# Fitting a helical minibinder to a Paraburkholderia chemotaxis protein

A largely helical surface that mixes hydrocarbon side chains with polar and charged ones poses a problem of balance. Covering a nonpolar group releases ordered water, while covering a polar group takes away partners that it needs. Here a 70-residue minibinder faces such a surface on a chemotaxis protein from Paraburkholderia. All structures and binding outcomes below are computed predictions, not measurements.

Target sequence: MTNQITLEALQSLTHDQIARRLVLLSRVNETAMENAERFSDEAAKIAALARAIRRSGVSLVDRVAMLETIEQLATHAESEAALDRNCIEYFCDCTPDQWDYLEHQLNSTSDTLTTH

Starting binder sequence: SLREEIATIRELIRMTRENMVKFQRAIDKVANQGNPPEEKLGYAHQIYAWLEALLAYLQAELAEKEAEAA

Predicted starting complex, target first:
Amino acid sequence: MTNQITLEALQSLTHDQIARRLVLLSRVNETAMENAERFSDEAAKIAALARAIRRSGVSLVDRVAMLETIEQLATHAESEAALDRNCIEYFCDCTPDQWDYLEHQLNSTSDTLTTH
Amino acid sequence: SLREEIATIRELIRMTRENMVKFQRAIDKVANQGNPPEEKLGYAHQIYAWLEALLAYLQAELAEKEAEAA
Repeated sequence: MTNQITLEALQSLTHDQIARRLVLLSRVNETAMENAERFSDEAAKIAALARAIRRSGVSLVDRVAMLETIEQLATHAESEAALDRNCIEYFCDCTPDQWDYLEHQLNSTSDTLTTH
Repeated sequence: SLREEIATIRELIRMTRENMVKFQRAIDKVANQGNPPEEKLGYAHQIYAWLEALLAYLQAELAEKEAEAA
């Protein structure tokens, strides 16, 4: 037997709304997979730089440069993770009424100002 | 028509099953990490649970419509 809250939410949806949400979920999954791959690559670079810093013979100038690169990689990864986390969190916590708002946000990301 | 409704429900079932496969793969990948983020894994499980509920709902709707067509 389906969860009563979930069944009630599903009964409020038309077939067109269900189709839109399935397309949206497929898009969320594609984005999450792409970001996971990018995180793996960035973590590998950070680990390699950290190991290189620990080697004997690395100059102070080179150590500072490698630390700056680690900071840039980590800052970029944090920004990307925060964006993805907010989209997934909002999607998972949305009530049926809020799904249209989430869909508009995701569809409008490339078309609207996101500087706020 | 009833035939068109049945075709639509069957397409939604196919899309739901595709999403379930994709999200199961994502859950498996995240769970196999050395220190998986429990919060993100929880969200993926919630999405999968929603897809399971949707599948059951659509299958019940399909059975009703197929019985009506018989």

Each mutant is made from, and compared with, the best design so far, called the template. Substitutions always refer to the binder.

## The middle of helix 1 and the turn into helix 2

Q: What does N19D/E39K do to the starting design?

A: Predicted affinity is about the same, and the template stays. Binder N19 hydrogen-bonds to the target backbone at L22 and S26, whereas D19 only rests against those residues, as might be expected of a carboxylate with no hydrogen to donate. Binder position 39 has no steady target contact in either form.

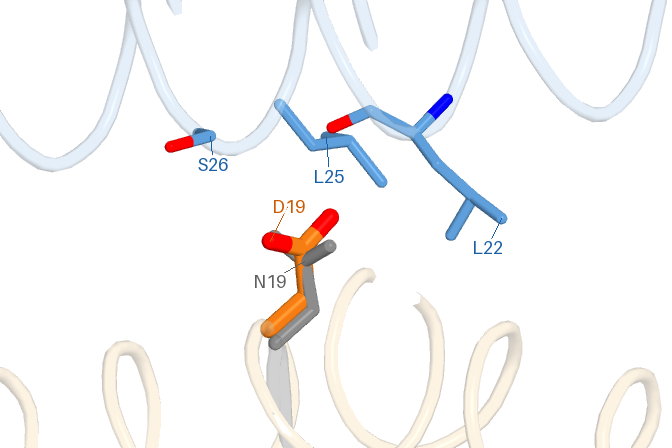
N19D beside target L22, L25 and S26, with the old side chain gray, the new one orange and target residues blue. Here and below, any dashes link polar atoms that lie close in one sampled model; the text counts only contacts that most of the models share.

Q: How does F23T/P37D compare?

A: It is predicted to bind more tightly and becomes the template. Binder F23 lies against target L25 and N29, while the smaller T23 hydrogen-bonds to N29. In the binder's loop, D37 forms a salt bridge with target R85, where proline has no steady partner. Either new polar pairing could account for the gain, since the substitutions arrive together.

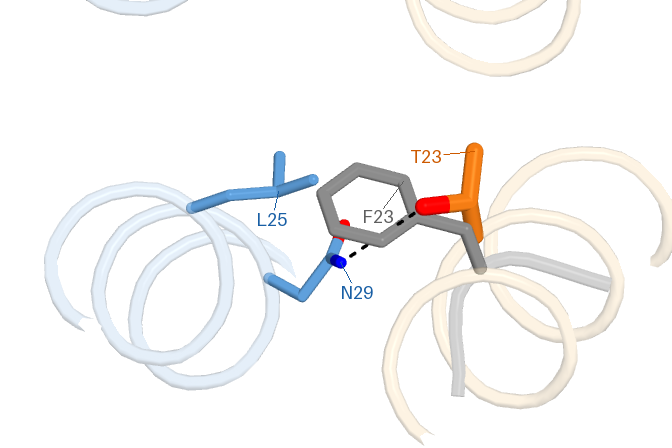
F23T with target L25 and N29.

## Along helix 2 and across to helix 1

Q: What follows from Y43N/Q46L?

A: Predicted affinity is lower, so neither substitution is kept. Binder Y43 spreads over target I88, E89 and C92 and hydrogen-bonds to E89, but the short N43 reaches only C92. Binder position 46 merely grazes the target either way, and binder D37 loses its salt bridge to target R85. The missing ring is the likelier cause, though it is not tested alone here.

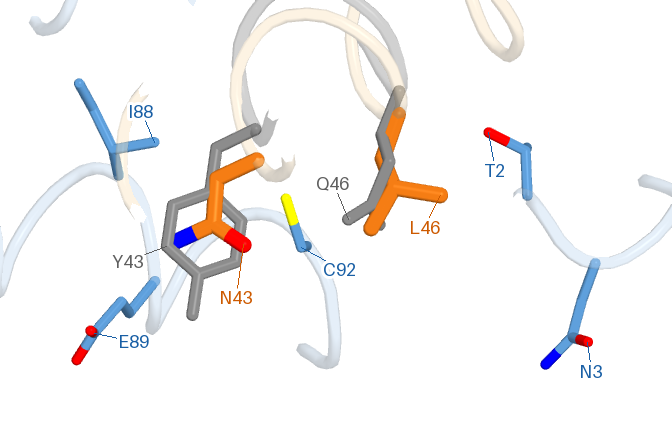
Y43N/Q46L with target T2, N3, I88, E89 and C92.

Q: How does L54G/E61R fare?

A: This mutant is predicted to bind far more weakly and is set aside. In the template, binder L54 sits among target L10, I18 and L22, and binder E61 hydrogen-bonds to target H15. The mutant cannot be placed reliably, so its contacts are unknown. Glycine plausibly empties a hydrophobic site and loosens the helix, while arginine may suit the histidine poorly.

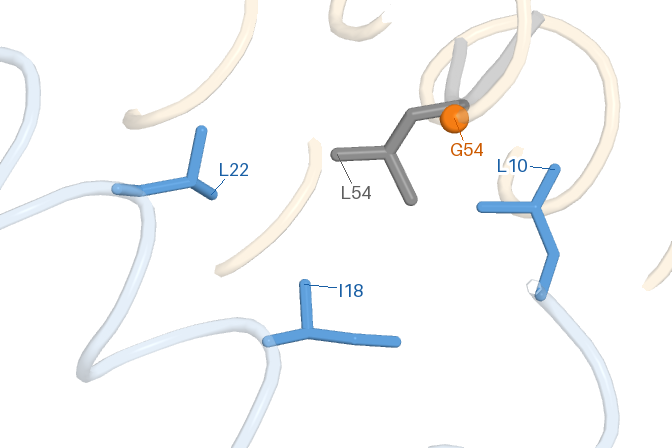
L54G laid onto the template's pose, with target L10, I18 and L22.

Q: What is the effect of K40I/Y57W?

A: Predicted affinity is higher, and both substitutions enter the template. Binder K40 makes a salt bridge with target D84 and touches target I88. I40 gives up the charge pair and lies against target D84, R85 and I88. Farther along the binder helix, W57 keeps tyrosine's contacts with target L10 and Q11 and trades target L7 for I18. This mutant alone cannot divide the credit.

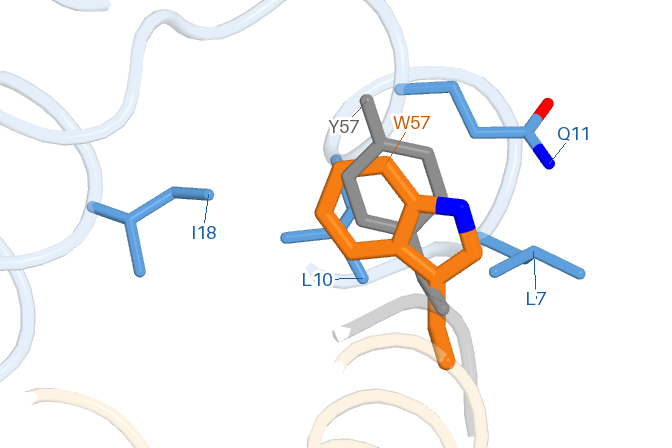
Y57W with target L7, L10, Q11 and I18.

Q: What happens with I40K alone?

A: Predicted affinity is far lower, so I40 stays. Lysine regains the salt bridge to target D84 and still touches I88, but neither it nor binder D37 lies against target R85. With binder W57 present, isoleucine is clearly preferred. A reasonable inference is that nonpolar cover for this patch is worth more than a salt bridge that must compete with water.

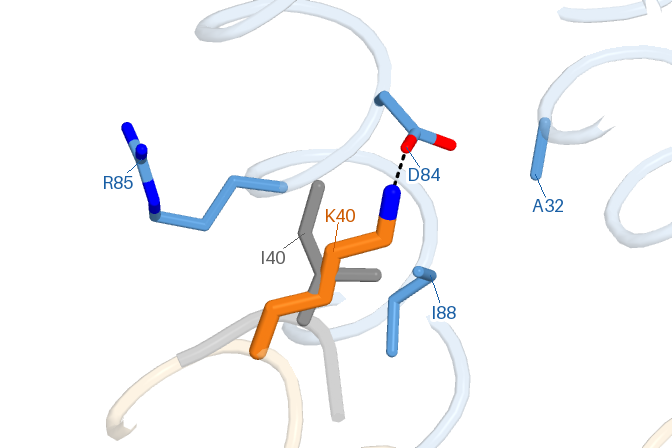
I40K with target A32, D84, R85 and I88.

Q: Where does K22Y/Q46F, with a substitution on each helix, rank?

A: It is predicted to bind much more weakly, and the template stands. Binder K22 hydrogen-bonds to target S26 and touches N29, whereas Y22 keeps only the N29 contact. Binder F46 settles against target N3, which Q46 only brushes. The lost hydrogen bond and the placing of bulky rings beside polar groups may both cost something, but these modest changes do not fully explain so large a drop.

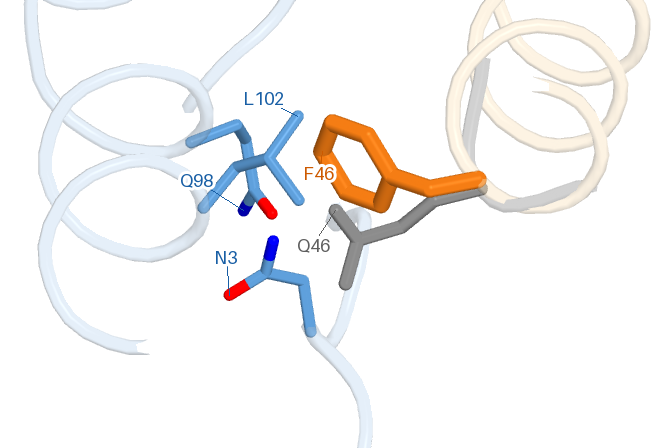
Q46F with target N3, Q98 and L102, the template binder laid onto the mutant's pose.

Q: What does I40V/L54R do?

A: Predicted affinity is far lower, and the mutant is dropped. No trustworthy pose emerges, so only the template's contacts offer clues. Valine trims the side chain that covers target D84, R85 and I88, while arginine brings a charge to the site lined by target L10, I18 and L22. Burying that charge seems the greater liability, although the effects are not separated.

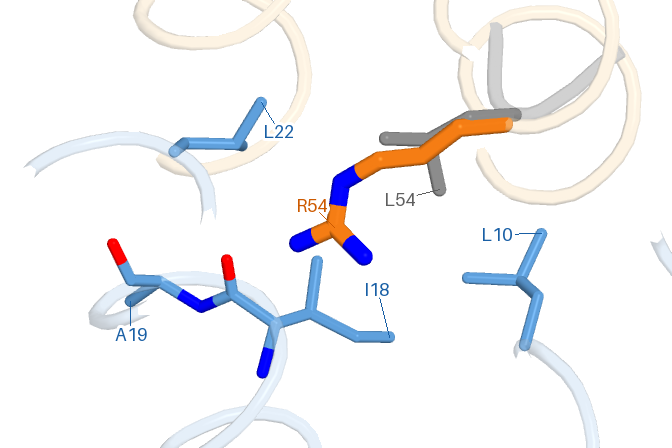
L54R laid onto the template's pose, with target L10, I18, A19 and L22.

Q: How does T8N/L51I compare?

A: Predicted affinity is essentially unchanged, and the template is retained. Binder T8 touches target H15, while N8 has no steady partner. At binder position 51, leucine and isoleucine both contact target L25. This suggests that the threonine contact is dispensable and that position 51 accepts a similar hydrocarbon shape.

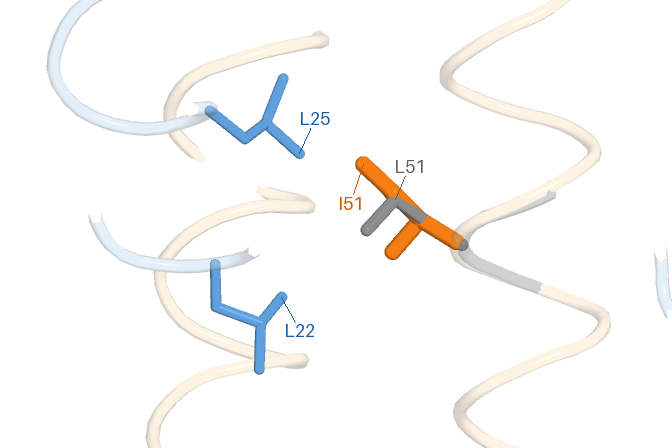
L51I with target L22 and L25.

Q: What comes of I40E/L51P?

A: The mutant is predicted to bind far more weakly and is not carried forward. Binder E40 still touches target R85, but it leaves I88 and puts a negative charge close to target D84. Binder P51 keeps the contact with target L25, yet proline lacks the backbone NH that a helix uses for hydrogen bonding. Repulsion and helix strain are both plausible causes.

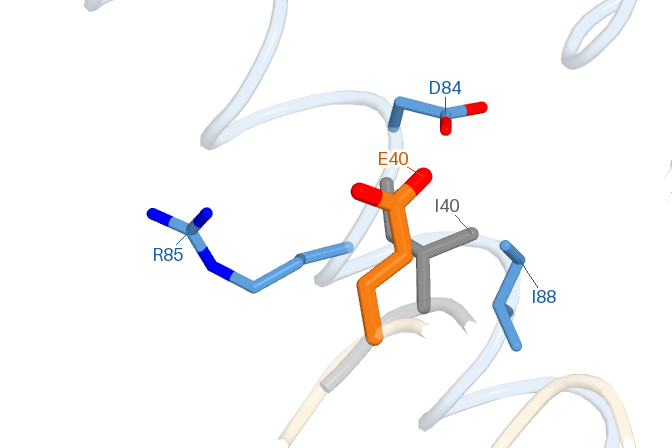
I40E with target D84, R85 and I88.

Q: And what of I40Q/Q46K?

A: Predicted affinity is lower, leaving the template in place. Binder Q40 touches target I88 but not D84 or R85, and binder K46, like the glutamine it replaces, only skims target N3 and I5. Although position 46 may contribute, the result agrees with a preference for isoleucine over polar side chains at position 40.

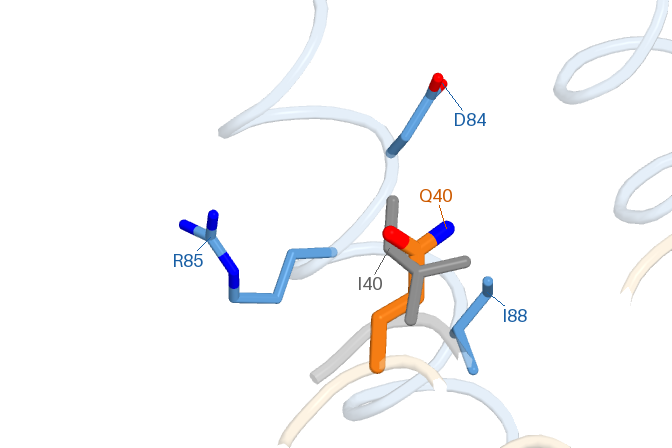
I40Q with target D84, R85 and I88.

Q: What does the single substitution Y43R do?

A: It is predicted to bind more weakly, so Y43 stays. Arginine still lies along target I88, E89 and C92 and adds a salt bridge to target D93, but the hydrogen bond to E89 disappears. Binder D37 and E39 also lose contacts with target R85, including the salt bridge from E39. The new charge pair apparently does not repay those losses.

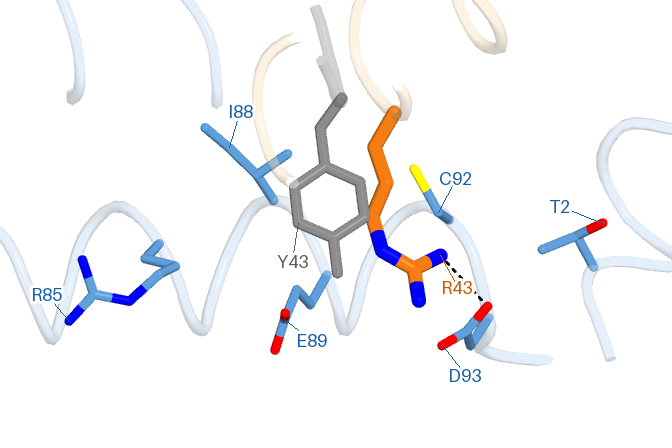
Y43R with target T2, R85, I88, E89, C92 and D93.

Q: How does L54T fare?

A: Predicted affinity is lower, and L54 is kept. Threonine reaches target L10 but loses leucine's contacts with target I18 and L22. Because nothing else is substituted, the loss belongs to this position. A need for a sizeable hydrophobic side chain would also fit the glycine and arginine mutants.

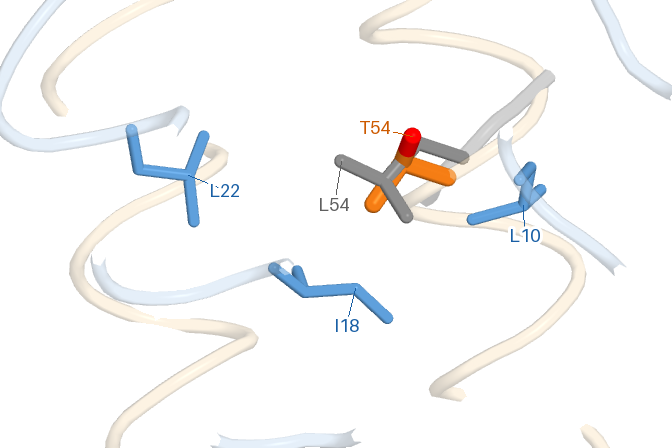
L54T with target L10, I18 and L22.

## The C-terminal end of helix 1

Q: What is the effect of A26Q/K29M?

A: Predicted affinity holds about level, and the template does not change. Binder A26 hardly reaches target N29 and M33, and Q26 makes only glancing contact with target N29, A32 and I88. Binder M29 keeps lysine's contacts with target M33 and A36 but loses E37. Little seems to be gained or given up overall.

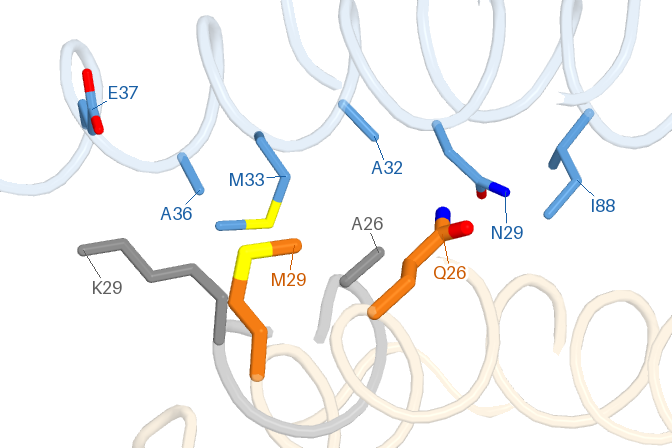
A26Q/K29M with target N29, A32, M33, A36, E37 and I88.

Q: What happens with A26L?

A: This mutant is predicted to bind more tightly and becomes the template. Leucine rests against target A32 and M33, and binder Q33 gains a hydrogen bond to the backbone of target A36. Leucine probably fills a nonpolar space for which alanine is too short and glutamine too polar.

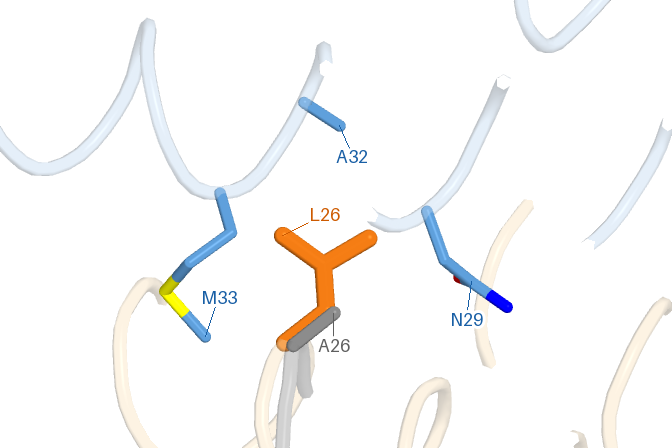
A26L with target N29, A32 and M33.

Q: How does L26Y/K29I compare?

A: Predicted affinity is lower, so the template remains. Binder Y26 keeps target A32 and M33 and extends to target I88, while binder I40 loses its contacts with target D84 and I88. Binder I29 holds target M33 but not A36 or E37. The ring may crowd I40 off its patch, or the shorter reach at position 29 may be responsible.

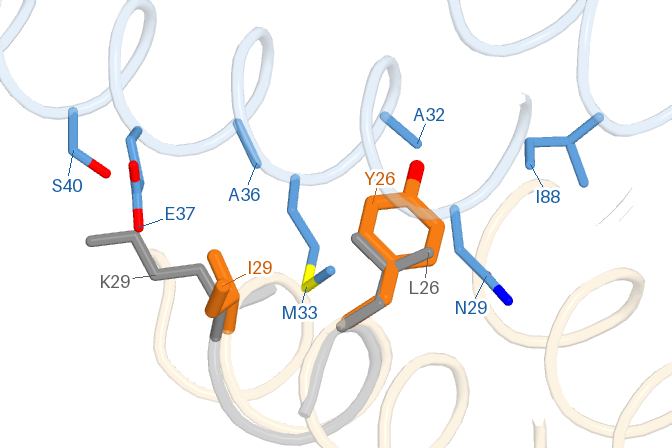
L26Y/K29I with target N29, A32, M33, A36, E37, S40 and I88.

## The whole interface

The best design overall carries F23T/A26L/P37D/K40I/Y57W. It is predicted to bind far more tightly than the starting binder, and its interface is modelled with confidence.

Final binder sequence: SLREEIATIRELIRMTRENMVKTQRLIDKVANQGNPDEEILGYAHQIYAWLEALLAWLQAELAEKEAEAA

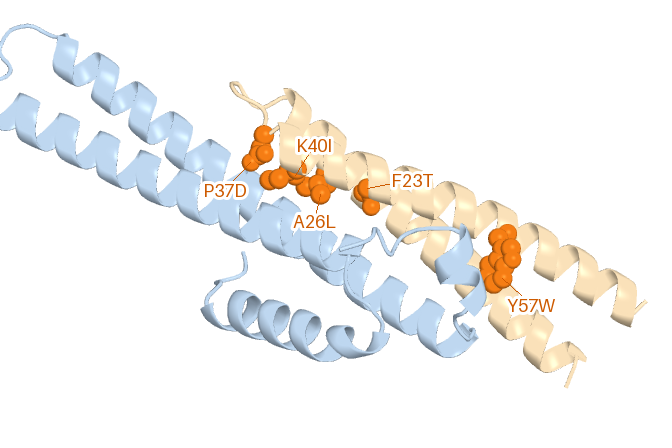
The final complex, with the target pale blue, the binder pale orange and side chains that differ from the start as orange spheres.

The predictions favor aliphatic side chains at three binder positions, each supported by a single substitution. L54 fits among target L10, I18 and L22, I40 covers target D84, R85 and I88, and L26 meets target A32 and M33. At binder position 43 they favor tyrosine, which lies over target I88 and C92 and hydrogen-bonds to target E89.

Polar pairs accompany these anchors in the model. Binder K22, T23 and E61 hydrogen-bond to target S26, N29 and H15 respectively, and binder D37 and E39 form salt bridges with target R85. Binder L12, M15, I47, W50, L51 and W57 extend the nonpolar face. The individual worth of these supporting residues is not isolated.

The predictions argue against small, polar or charged side chains at binder position 54, and against exchanging I40 or Y43 for a charged residue, even one that makes a salt bridge. Less directly, they caution against proline within helix 2, an acid beside target D84, and aromatic rings at binder positions 22, 26 and 46.